# Designing an antibody against muconolactone delta-isomerase

Muconolactone delta-isomerase is a bacterial enzyme involved in breaking down aromatic compounds. The site considered here is mostly helical, mixing charged side chains with small nonpolar patches.

Target sequence: MEFLVRTVNNLPPDTPPERREELRRAERARARELREAGILKRLWRVPGTTGTVGLYEAADATELHDALASLPMFPWMTITVEPLATHPQEREA

Starting antibody variable domains: VH: QVQLVQSGAEVKKPGASVKVSCKASGYTFTRYDIHWVRQAPGQGLEWMGYIKPKSGKASYHQNFKDRVTMTRDTSISTAYMELSRLRSDDTAVYYCARSLFPASKYGGLAIWGQGTTVTVSS VL: DIVMSQSPSSLSASVGDRVTITCKSSQSFDESGGAWLKLAWYQQKPGKSPKLLIYWASFRASGVPDRFSGSGSGTDFTLTISSLQPEDFATYYCQQSFKPITFGQGTKLEIK

Computed backbone of the complex, before any changes:
Amino acid sequence: MEFLVRTVNNLPPDTPPERREELRRAERARARELREAGILKRLWRVPGTTGTVGLYEAADATELHDALASLPMFPWMTITVEPLATHPQEREA
Amino acid sequence: QVQLVQSGAEVKKPGASVKVSCKASGYTFTRYDIHWVRQAPGQGLEWMGYIKPKSGKASYHQNFKDRVTMTRDTSISTAYMELSRLRSDDTAVYYCARSLFPASKYGGLAIWGQGTTVTVSS
Amino acid sequence: DIVMSQSPSSLSASVGDRVTITCKSSQSFDESGGAWLKLAWYQQKPGKSPKLLIYWASFRASGVPDRFSGSGSGTDFTLTISSLQPEDFATYYCQQSFKPITFGQGTKLEIK
């Protein structure tokens, strides 16, 4: 199944700069692992915002949740999920 | 329900080999790494290695790399650990365990098999 | 290998006590993110498989009671049980996941 996942990062603005950079580095490394595993398929920036949209592949909601929860910044993320079904026109291609 | 079910107890002689199976159910087998951990009687936990079920790639602790082989059969959602040239100090309970997070060893081992007792007696 | 040294090796306590178990690494493992991301705690009862209690040093695994908490970073980590219950008498292990995965030697928690 594919899922469209919107995230907003709510890391407190008073987070020490060294800790913020540590979290960003760890998040980037984990996202790379998810891409290499075929779980995170694409990632977009929402123009004019700090928001992020990701296309995820998972067998079910539990597997998707485990992937999202594995992101170091997960405790500070606001997440919305849209499950996607295969459109009939894509089956005919 | 997510679970790992291991093969039964084994008694072996020194110099023999043992192959322990670990059958997964309730989740997508190829998404999460499978680790092997052993525990000798009265002792702590000793990590042996892991396998990535999708690729079949394994990574072994240096103490076992010459004697251990970790494999899987994705068609039956089963991982295997084979330890060769057994010695009496290989007597232990052998566990398989699944990572908490997909494709990551960080975050610990969330799901454990029941353990397989291997006794090596001369 | 990174050695994880637990303290104490054994501990006697009463129901209702506050218990603290420490785990110290022989070297820092902060590479590629903080060491806290690589630290977990397990509970094991006699004849049973280990059970994951804490991941990422301080996050409780599913179904783990609120009385269990973890903290620490760098080389020093703690597991705290705020009010010991009868079912908490067990052996506790810390684990680091950097390279290669290693467990602490264990802390046996006994009644009395």
């Amino acid at each position: 199944m594919e899922f469209l996942v919107r995230t907003v990062n709510n890391l407190p603005p008073d987070t020490p700069p060294e800790r913020r950079e540590e979290l960003r580095r760890a998040e980037r490394a984990r996202a790379r692992e998810l891409r290499e595993a075929g779980i995170l398929k694409r990632l977009w920036r929402v123009p004019g915002t700090t928001g992020t949209v990701g296309l995820y592949e998972a067998a079910d909601a539990t597997e998707l949740h485990d992937a999202l929860a594995s992101l170091p910044m997960f405790p500070w993320m606001t997440i919305t999920v849209e499950p996607l079904a295969t459109h009939p026109q894509e089956r005919e291609a | 329900q997510v679970q790992l079910v291991q093969s039964g107890a084994e008694v072996k002689k020194p110099g023999a080999s043992v192959k322990v199976s670990c059958k997964a159910s309730g989740y997508t087998f190829t998404r999460y790494d499978i680790h092997w951990v052993r525990q000798a009687p009265g002792q702590g936990l000793e990590w042996m290695g892991y396998i990535k079920p999708k690729s079949g790639k394994a990574s072994y602790h240096q103490n076992f790399k010459d004697r251990v082989t970790m494999t899987r059969d994705t068609s039956i959602s089963t991982a295997y650990m084979e330890l060769s040239r057994l010695r009496s100090d290989d007597t232990a309970v052998y566990y398989c365990a699944r990572s908490l997070f997909p494709a990551s060893k960080y975050g610990g081992l969330a799901i454990w098999g029941q353990g397989t007792t291997v006794t090596v007696s001369s | 290998d990174i050695v994880m040294s637990q303290s104490p090796s054994s501990l006697s306590a009463s129901v209702g006590d506050r218990v603290t178990i420490t785990c110290k690494s022989s070297q820092s493992f902060d590479e590629s993110g903080g060491a806290w991301l690589k630290l977990a705690w397990y509970q094991q009862k006699p004849g049973k498989s280990p059970k994951l209690l804490i991941y990422w040093a301080s996050f409780r695994a599913s179904g783990v009671p609120d009385r269990f908490s973890g903290s620490g970073s760098g080389t020093d980590f703690t597991l705290t049980i705020s009010s010991l219950q009868p079912e908490d008498f067990a052996t506790y292990y810390c684990q680091q996941s950097f390279k290669p995965i290693t467990f602490g030697q264990g802390t046996k928690l006994e009644i009395k």

Antibody residues carry H: for the heavy chain or L: for the light, numbered sequentially along each chain; target residues have no prefix. All structures and binding changes are computed predictions, not laboratory measurements. Each round alters the parent, the best design so far.

## Round 1

The substitutions are H:phenylalanine 101 to asparagine, L:glycine 33 to tyrosine and L:leucine 37 to isoleucine. H:Phe101, in the third heavy loop, rests on Ala69 and Ser70. In the first light loop, L:Gly33 grazes Glu22 and L:Leu37 meets Pro72. Does this variant bind less well than the parent?

No, predicted binding is about the same, and the parent stays. The antibody shifts: H:Asn101 hydrogen-bonds to the Asp66 backbone, L:Tyr33 meets Ala26 and L:Ile37 loses contact. Gains and losses may cancel.

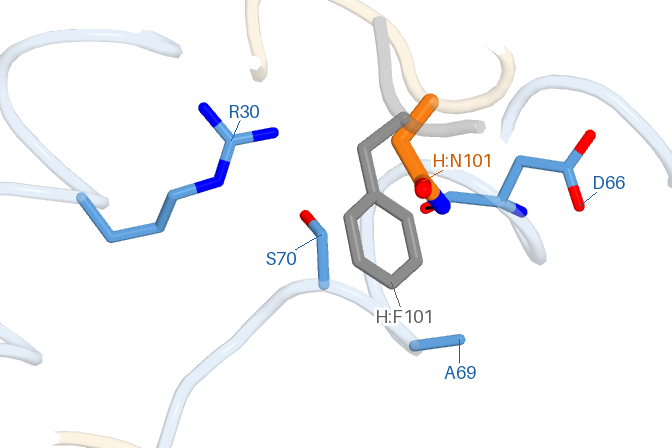
H:phenylalanine 101 (gray) to asparagine (orange), with target residues including Asp66 and Ser70 in blue. Dashes in these pictures mark polar contacts in a single prediction; a bond that most other predictions lack is treated as absent in the text.

## Round 2

H:Leu100 brushes Asp66, while H:Phe101 lies against Ala69 and Ser70. Would a variant with H:leucine 100 to isoleucine and H:phenylalanine 101 to tyrosine outcompete the parent?

No, it is predicted to lose by a wide margin. No reliable bound structure emerges, so contacts cannot explain why such conservative changes cost so much.

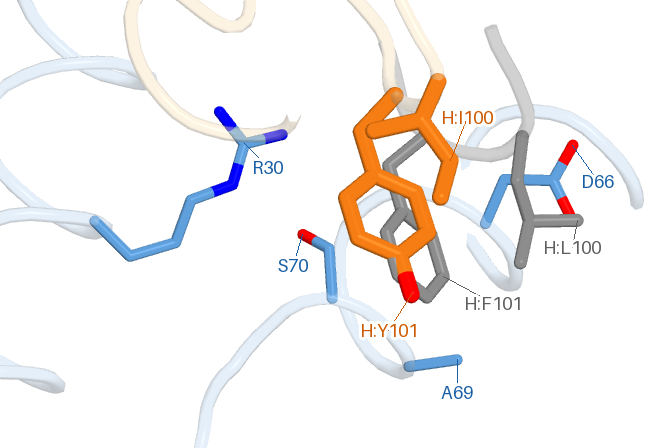
H:leucine 100 to isoleucine and H:phenylalanine 101 to tyrosine, near Asp66, Ala69 and Ser70.

## Round 3

H:Pro102 nestles against Ile39, Asp66 and Ala67, its backbone hydrogen-bonded to Arg30; L:Trp36 covers Leu23. Would you expect H:proline 102 to alanine and L:tryptophan 36 to arginine to help engagement?

No, they are expected to hinder it. The antibody's placement becomes uncertain. Losing proline's rigidity or tryptophan's nonpolar surface could be responsible.

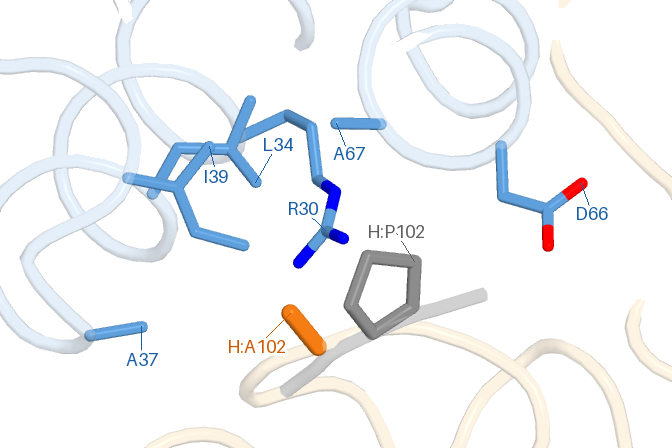
H:proline 102 to alanine, near Arg30, Ile39, Asp66 and Ala67.

## Round 4

L:Ser32 has no lasting target contact, and L:Gly33 only grazes Glu22. Do L:serine 32 to glycine and L:glycine 33 to phenylalanine improve affinity?

Yes, predicted affinity improves, and this becomes the parent. The L:Gly32 backbone hydrogen-bonds to Arg25, while L:Phe33 covers Ala26 and Ala29. Glycine's flexibility may help the ring settle against these small helical side chains, though neither substitution is tested alone.

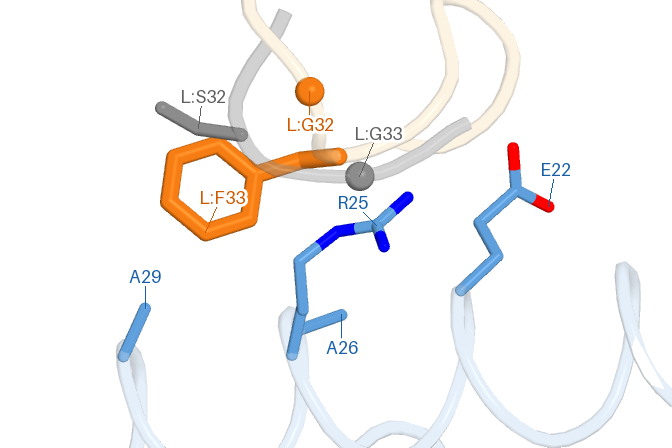
L:serine 32 to glycine and L:glycine 33 to phenylalanine, near Arg25, Ala26 and Ala29.

## Round 5

H:Arg31, in the first heavy loop, forms a salt bridge with Glu63, leans on Ile39 and hydrogen-bonds to the Ala37 backbone. L:Glu31 has no stable target partner. Is H:arginine 31 to histidine with L:glutamate 31 to tyrosine enhancing, neutral or detrimental?

Detrimental, by prediction. H:His31 hydrogen-bonds to Glu63, but the salt bridge and the Ala37 and Ile39 contacts disappear, plausibly because histidine is shorter and mostly uncharged. L:Tyr31 adds no contact.

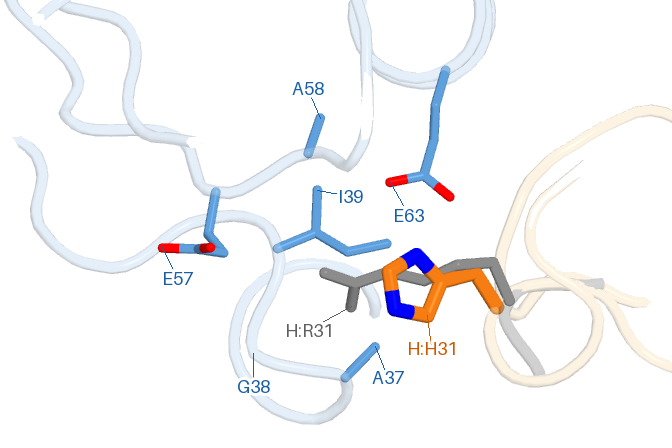
H:arginine 31 to histidine, near Ala37, Ile39 and Glu63.

## Round 6

The parent's H:Arg31 holds Ala37, Ile39 and Glu63, while L:Leu37 now just skims Ala26 and Pro72. Do H:arginine 31 to histidine and L:leucine 37 to arginine reduce binding?

Yes, predicted binding falls sharply, with no dependable bound arrangement. Perhaps this parent cannot accommodate a long, charged light-chain residue while giving up its salt bridge.

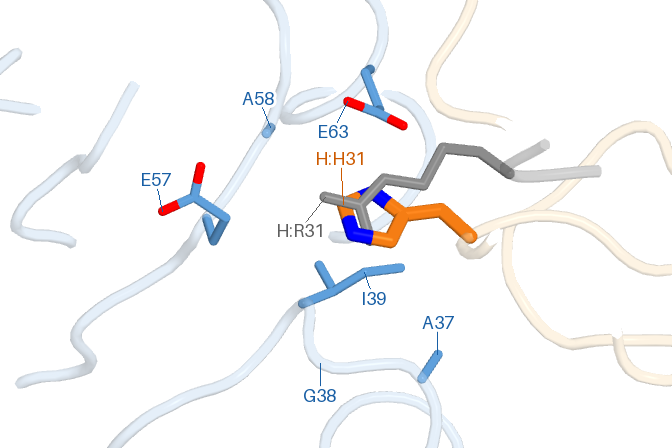
H:arginine 31 to histidine, beside Ala37, Ile39 and Glu63.

## Round 7

This round pairs H:arginine 31 to histidine, at the Glu63 salt bridge, with H:isoleucine 34 to methionine, which lies off the interface. Does the variant bind less well than the parent?

Yes, less well as modelled. H:His31 retains only Glu63, H:Thr28 loses its hydrogen bond to that residue, and H:Met34 offers no compensating contact.

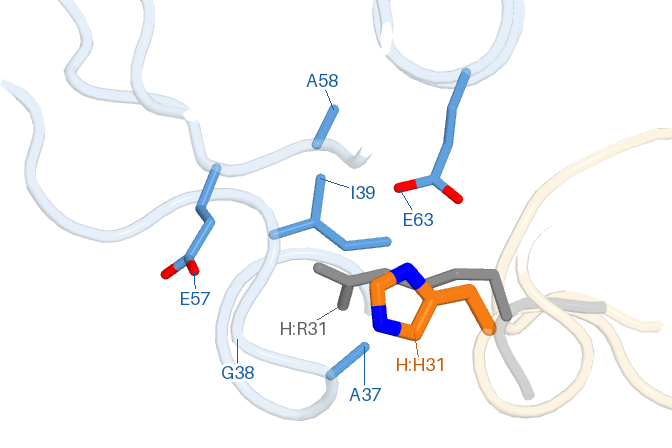
H:arginine 31 to histidine, with Ile39, Glu57 and Glu63.

## Round 8

L:Phe59, in the second light loop, rests on Pro75, while H:Arg31 pairs with Glu63. Would a variant with H:arginine 31 to histidine and L:phenylalanine 59 to threonine outcompete the parent?

No, it is predicted to lose heavily. H:His31 holds only Glu63, and the smaller L:Thr59 leaves Pro75. Shedding contacts on both chains may compound the cost.

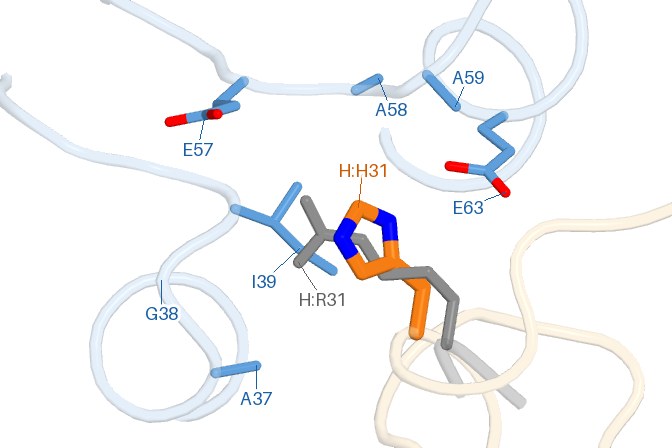
H:arginine 31 to histidine, near Ile39, Ala59 and Glu63.

## Round 9

H:Arg31 pairs with Glu63, H:Lys105 makes no regular contact, and L:Leu37 brushes Ala26 and Pro72. Would you expect H:arginine 31 to histidine, H:lysine 105 to arginine and L:leucine 37 to arginine to help engagement?

No, they are expected to hinder it greatly. As in round 6, which shares two substitutions, no trustworthy complex forms to explain the loss.

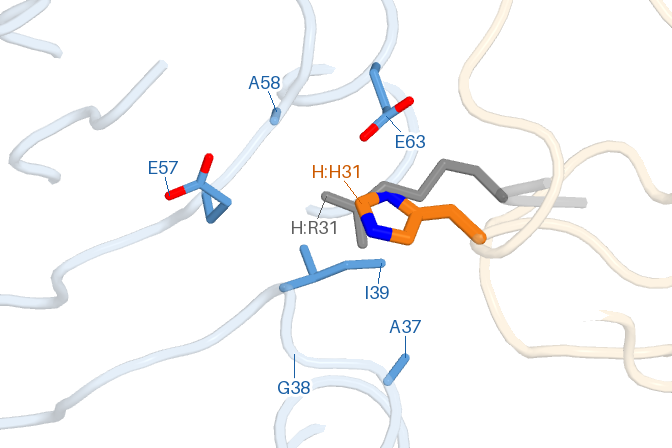
H:arginine 31 to histidine, alongside Ala37, Ile39 and Glu63.

## Round 10

L:Gly34 grazes Glu22, L:Pro100 in the third light loop has no firm contact, and H:Arg31 holds Ala37, Ile39 and Glu63. Do H:arginine 31 to histidine, L:glycine 34 to leucine and L:proline 100 to glycine improve affinity?

No, computed affinity drops steeply. H:His31 contacts Ile39 and Glu63, L:Leu34 meets Glu22 and Leu23, and L:Gly100 stays clear. However, L:Gly32 releases Arg25, L:Phe33 leaves Ala26 and L:Trp36 leaves Arg19, suggesting that this combination unsettles the first light loop.

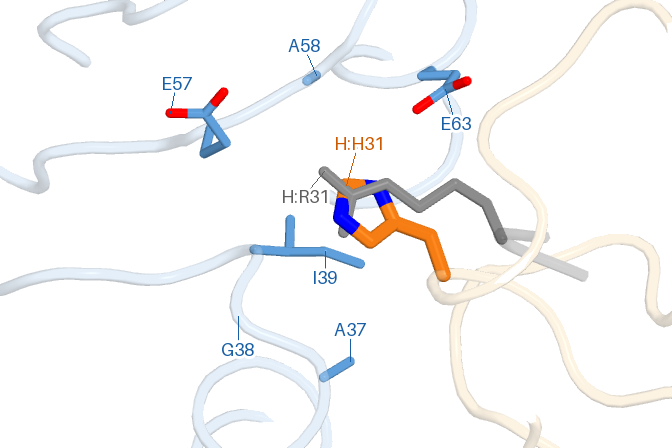
H:arginine 31 to histidine, near Ala37, Ile39 and Glu63.

## Round 11

H:Leu100 skims Asp66, and H:Phe101 covers Ala69 and Ser70. Is H:leucine 100 to valine with H:phenylalanine 101 to glutamate enhancing, neutral or detrimental?

Strongly detrimental, by prediction. Glutamate might be repelled by nearby Asp66, but there is no convincing structure to check this against.

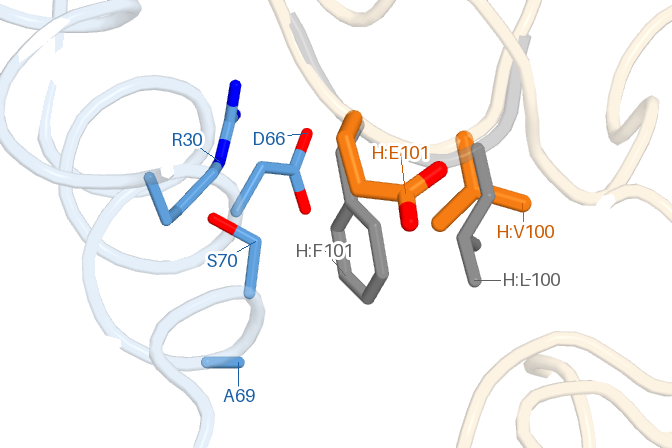
H:leucine 100 to valine and H:phenylalanine 101 to glutamate, near Asp66, Ala69 and Ser70.

## Round 12

H:Arg31 holds Ala37, Ile39 and Glu63, whereas H:Lys105 lacks a target partner. Do H:arginine 31 to histidine and H:lysine 105 to arginine reduce binding?

Yes, they reduce predicted binding. H:His31 keeps only Glu63, and H:Arg105 remains unengaged. New contacts from H:Tyr32 to Glu63 and H:Lys54 to Ala37 apparently fail to compensate.

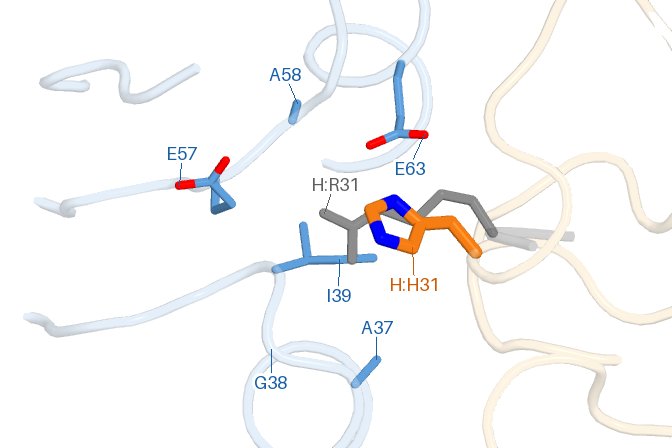
H:arginine 31 to histidine, beside Ala37, Glu57 and Glu63.

## Round 13

H:Tyr32 hydrogen-bonds to Asp66, and H:Phe101 sits against Ala69 and Ser70. With H:tyrosine 32 to asparagine and H:phenylalanine 101 to tyrosine, does the variant bind less well?

Yes, far less well as modelled, and its placement is unresolved. Asparagine may be too short to reach Asp66. H:Tyr101 is also suspect, since it appears in round 2.

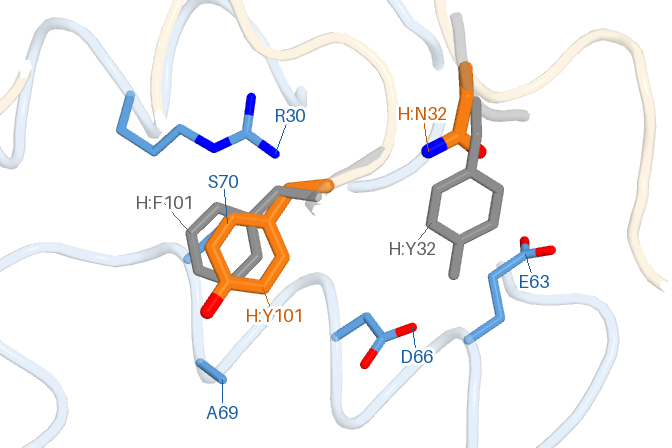
H:tyrosine 32 to asparagine and H:phenylalanine 101 to tyrosine, near Glu63, Asp66 and Ser70.

## Round 14

H:Arg31 holds Ala37, Ile39 and Glu63, H:Phe101 covers Ala69 and Ser70, and L:Gly34 grazes Glu22. Would a variant with H:arginine 31 to histidine, H:phenylalanine 101 to isoleucine and L:glycine 34 to leucine outcompete the parent?

Yes, it is predicted to, and it becomes the parent. The antibody shifts, with H:His31 fitting against Ile39, Glu57 and Glu63. It hydrogen-bonds to Glu63, as does H:Tyr32, which gives up Asp66. H:Ile101 only brushes Arg30, Asp66 and Ser70, and L:Leu34 skims Ala26.

Round 10 also contains H:His31 and L:Leu34, so the smaller H:Ile101 may permit a placement that suits histidine. Retaining L:Pro100 could matter too.

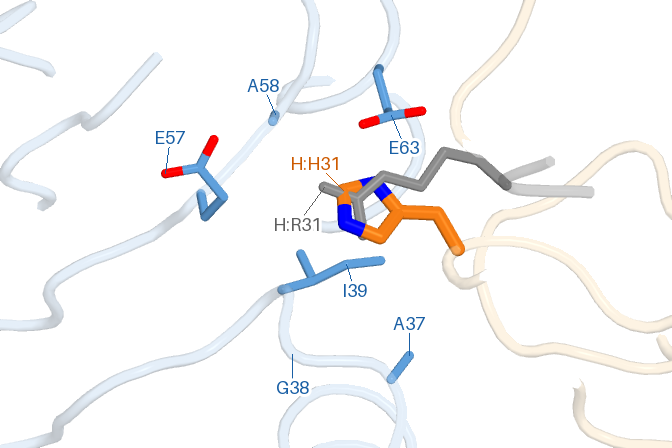
H:arginine 31 to histidine, with Ile39, Glu57 and Glu63.

## Round 15

In this parent, neither H:Ser99 nor L:Leu37 consistently touches the target. Would you expect H:serine 99 to glycine and L:leucine 37 to arginine to help engagement?

Yes, they are expected to help, and both are kept. L:Arg37 hydrogen-bonds to the Ser70 backbone, L:Leu34 gains Pro72, and H:Gly99 makes no direct contact. The contrast with rounds 6 and 9 may reflect the shifted placement bringing a backbone oxygen within arginine's reach, or flexibility added by glycine.

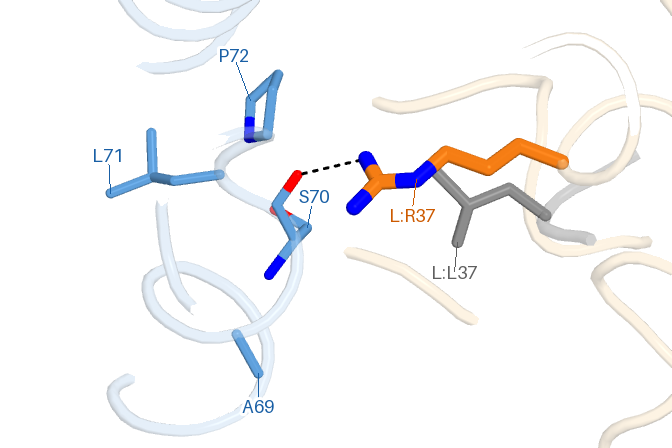
L:leucine 37 to arginine, near Ser70, Leu71 and Pro72.

## What the target wants

The best design combines rounds 4, 14 and 15 and is predicted to bind far better than the start, with a confidently modelled interface.

Final sequence: VH: QVQLVQSGAEVKKPGASVKVSCKASGYTFTHYDIHWVRQAPGQGLEWMGYIKPKSGKASYHQNFKDRVTMTRDTSISTAYMELSRLRSDDTAVYYCARGLIPASKYGGLAIWGQGTTVTVSS VL: DIVMSQSPSSLSASVGDRVTITCKSSQSFDEGFLAWRKLAWYQQKPGKSPKLLIYWASFRASGVPDRFSGSGSGTDFTLTISSLQPEDFATYYCQQSFKPITFGQGTKLEIK

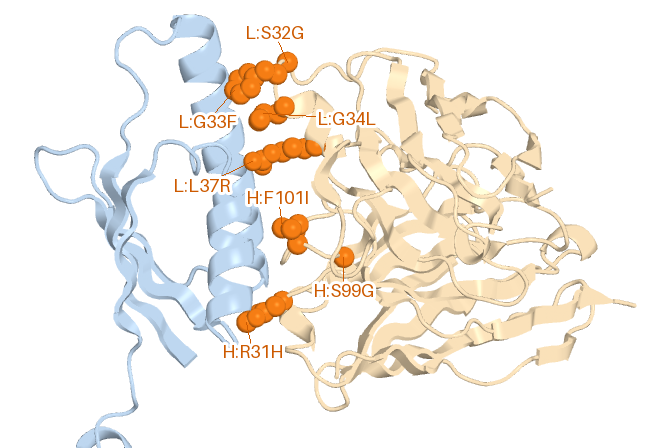
The final complex, with the target pale blue, the antibody pale orange and substituted side chains as orange spheres.

The predictions favor hydrogen-bonding rings at H:His31 and H:Tyr32 around Glu63, with H:Lys54 against Glu36 and Ala37. Compact H:Pro102 and H:Ala103 present their backbones to Arg30. On the light chain, nonpolar surface comes from L:Phe33, now against Arg19, Glu22 and Leu23, from L:Leu34 on Pro72 and from L:Trp56 on Ser70, while L:Arg37 supplies a long hydrogen-bond donor.

They disfavor combinations that put tyrosine or glutamate at H:101, or remove H:Tyr32, H:Pro102, L:Trp36 or L:Phe59, though none of these changes is isolated. They also caution against adopting substitutions piecemeal: H:His31 and L:Arg37 are favored only in the shifted arrangement that includes H:Ile101 and L:Leu34.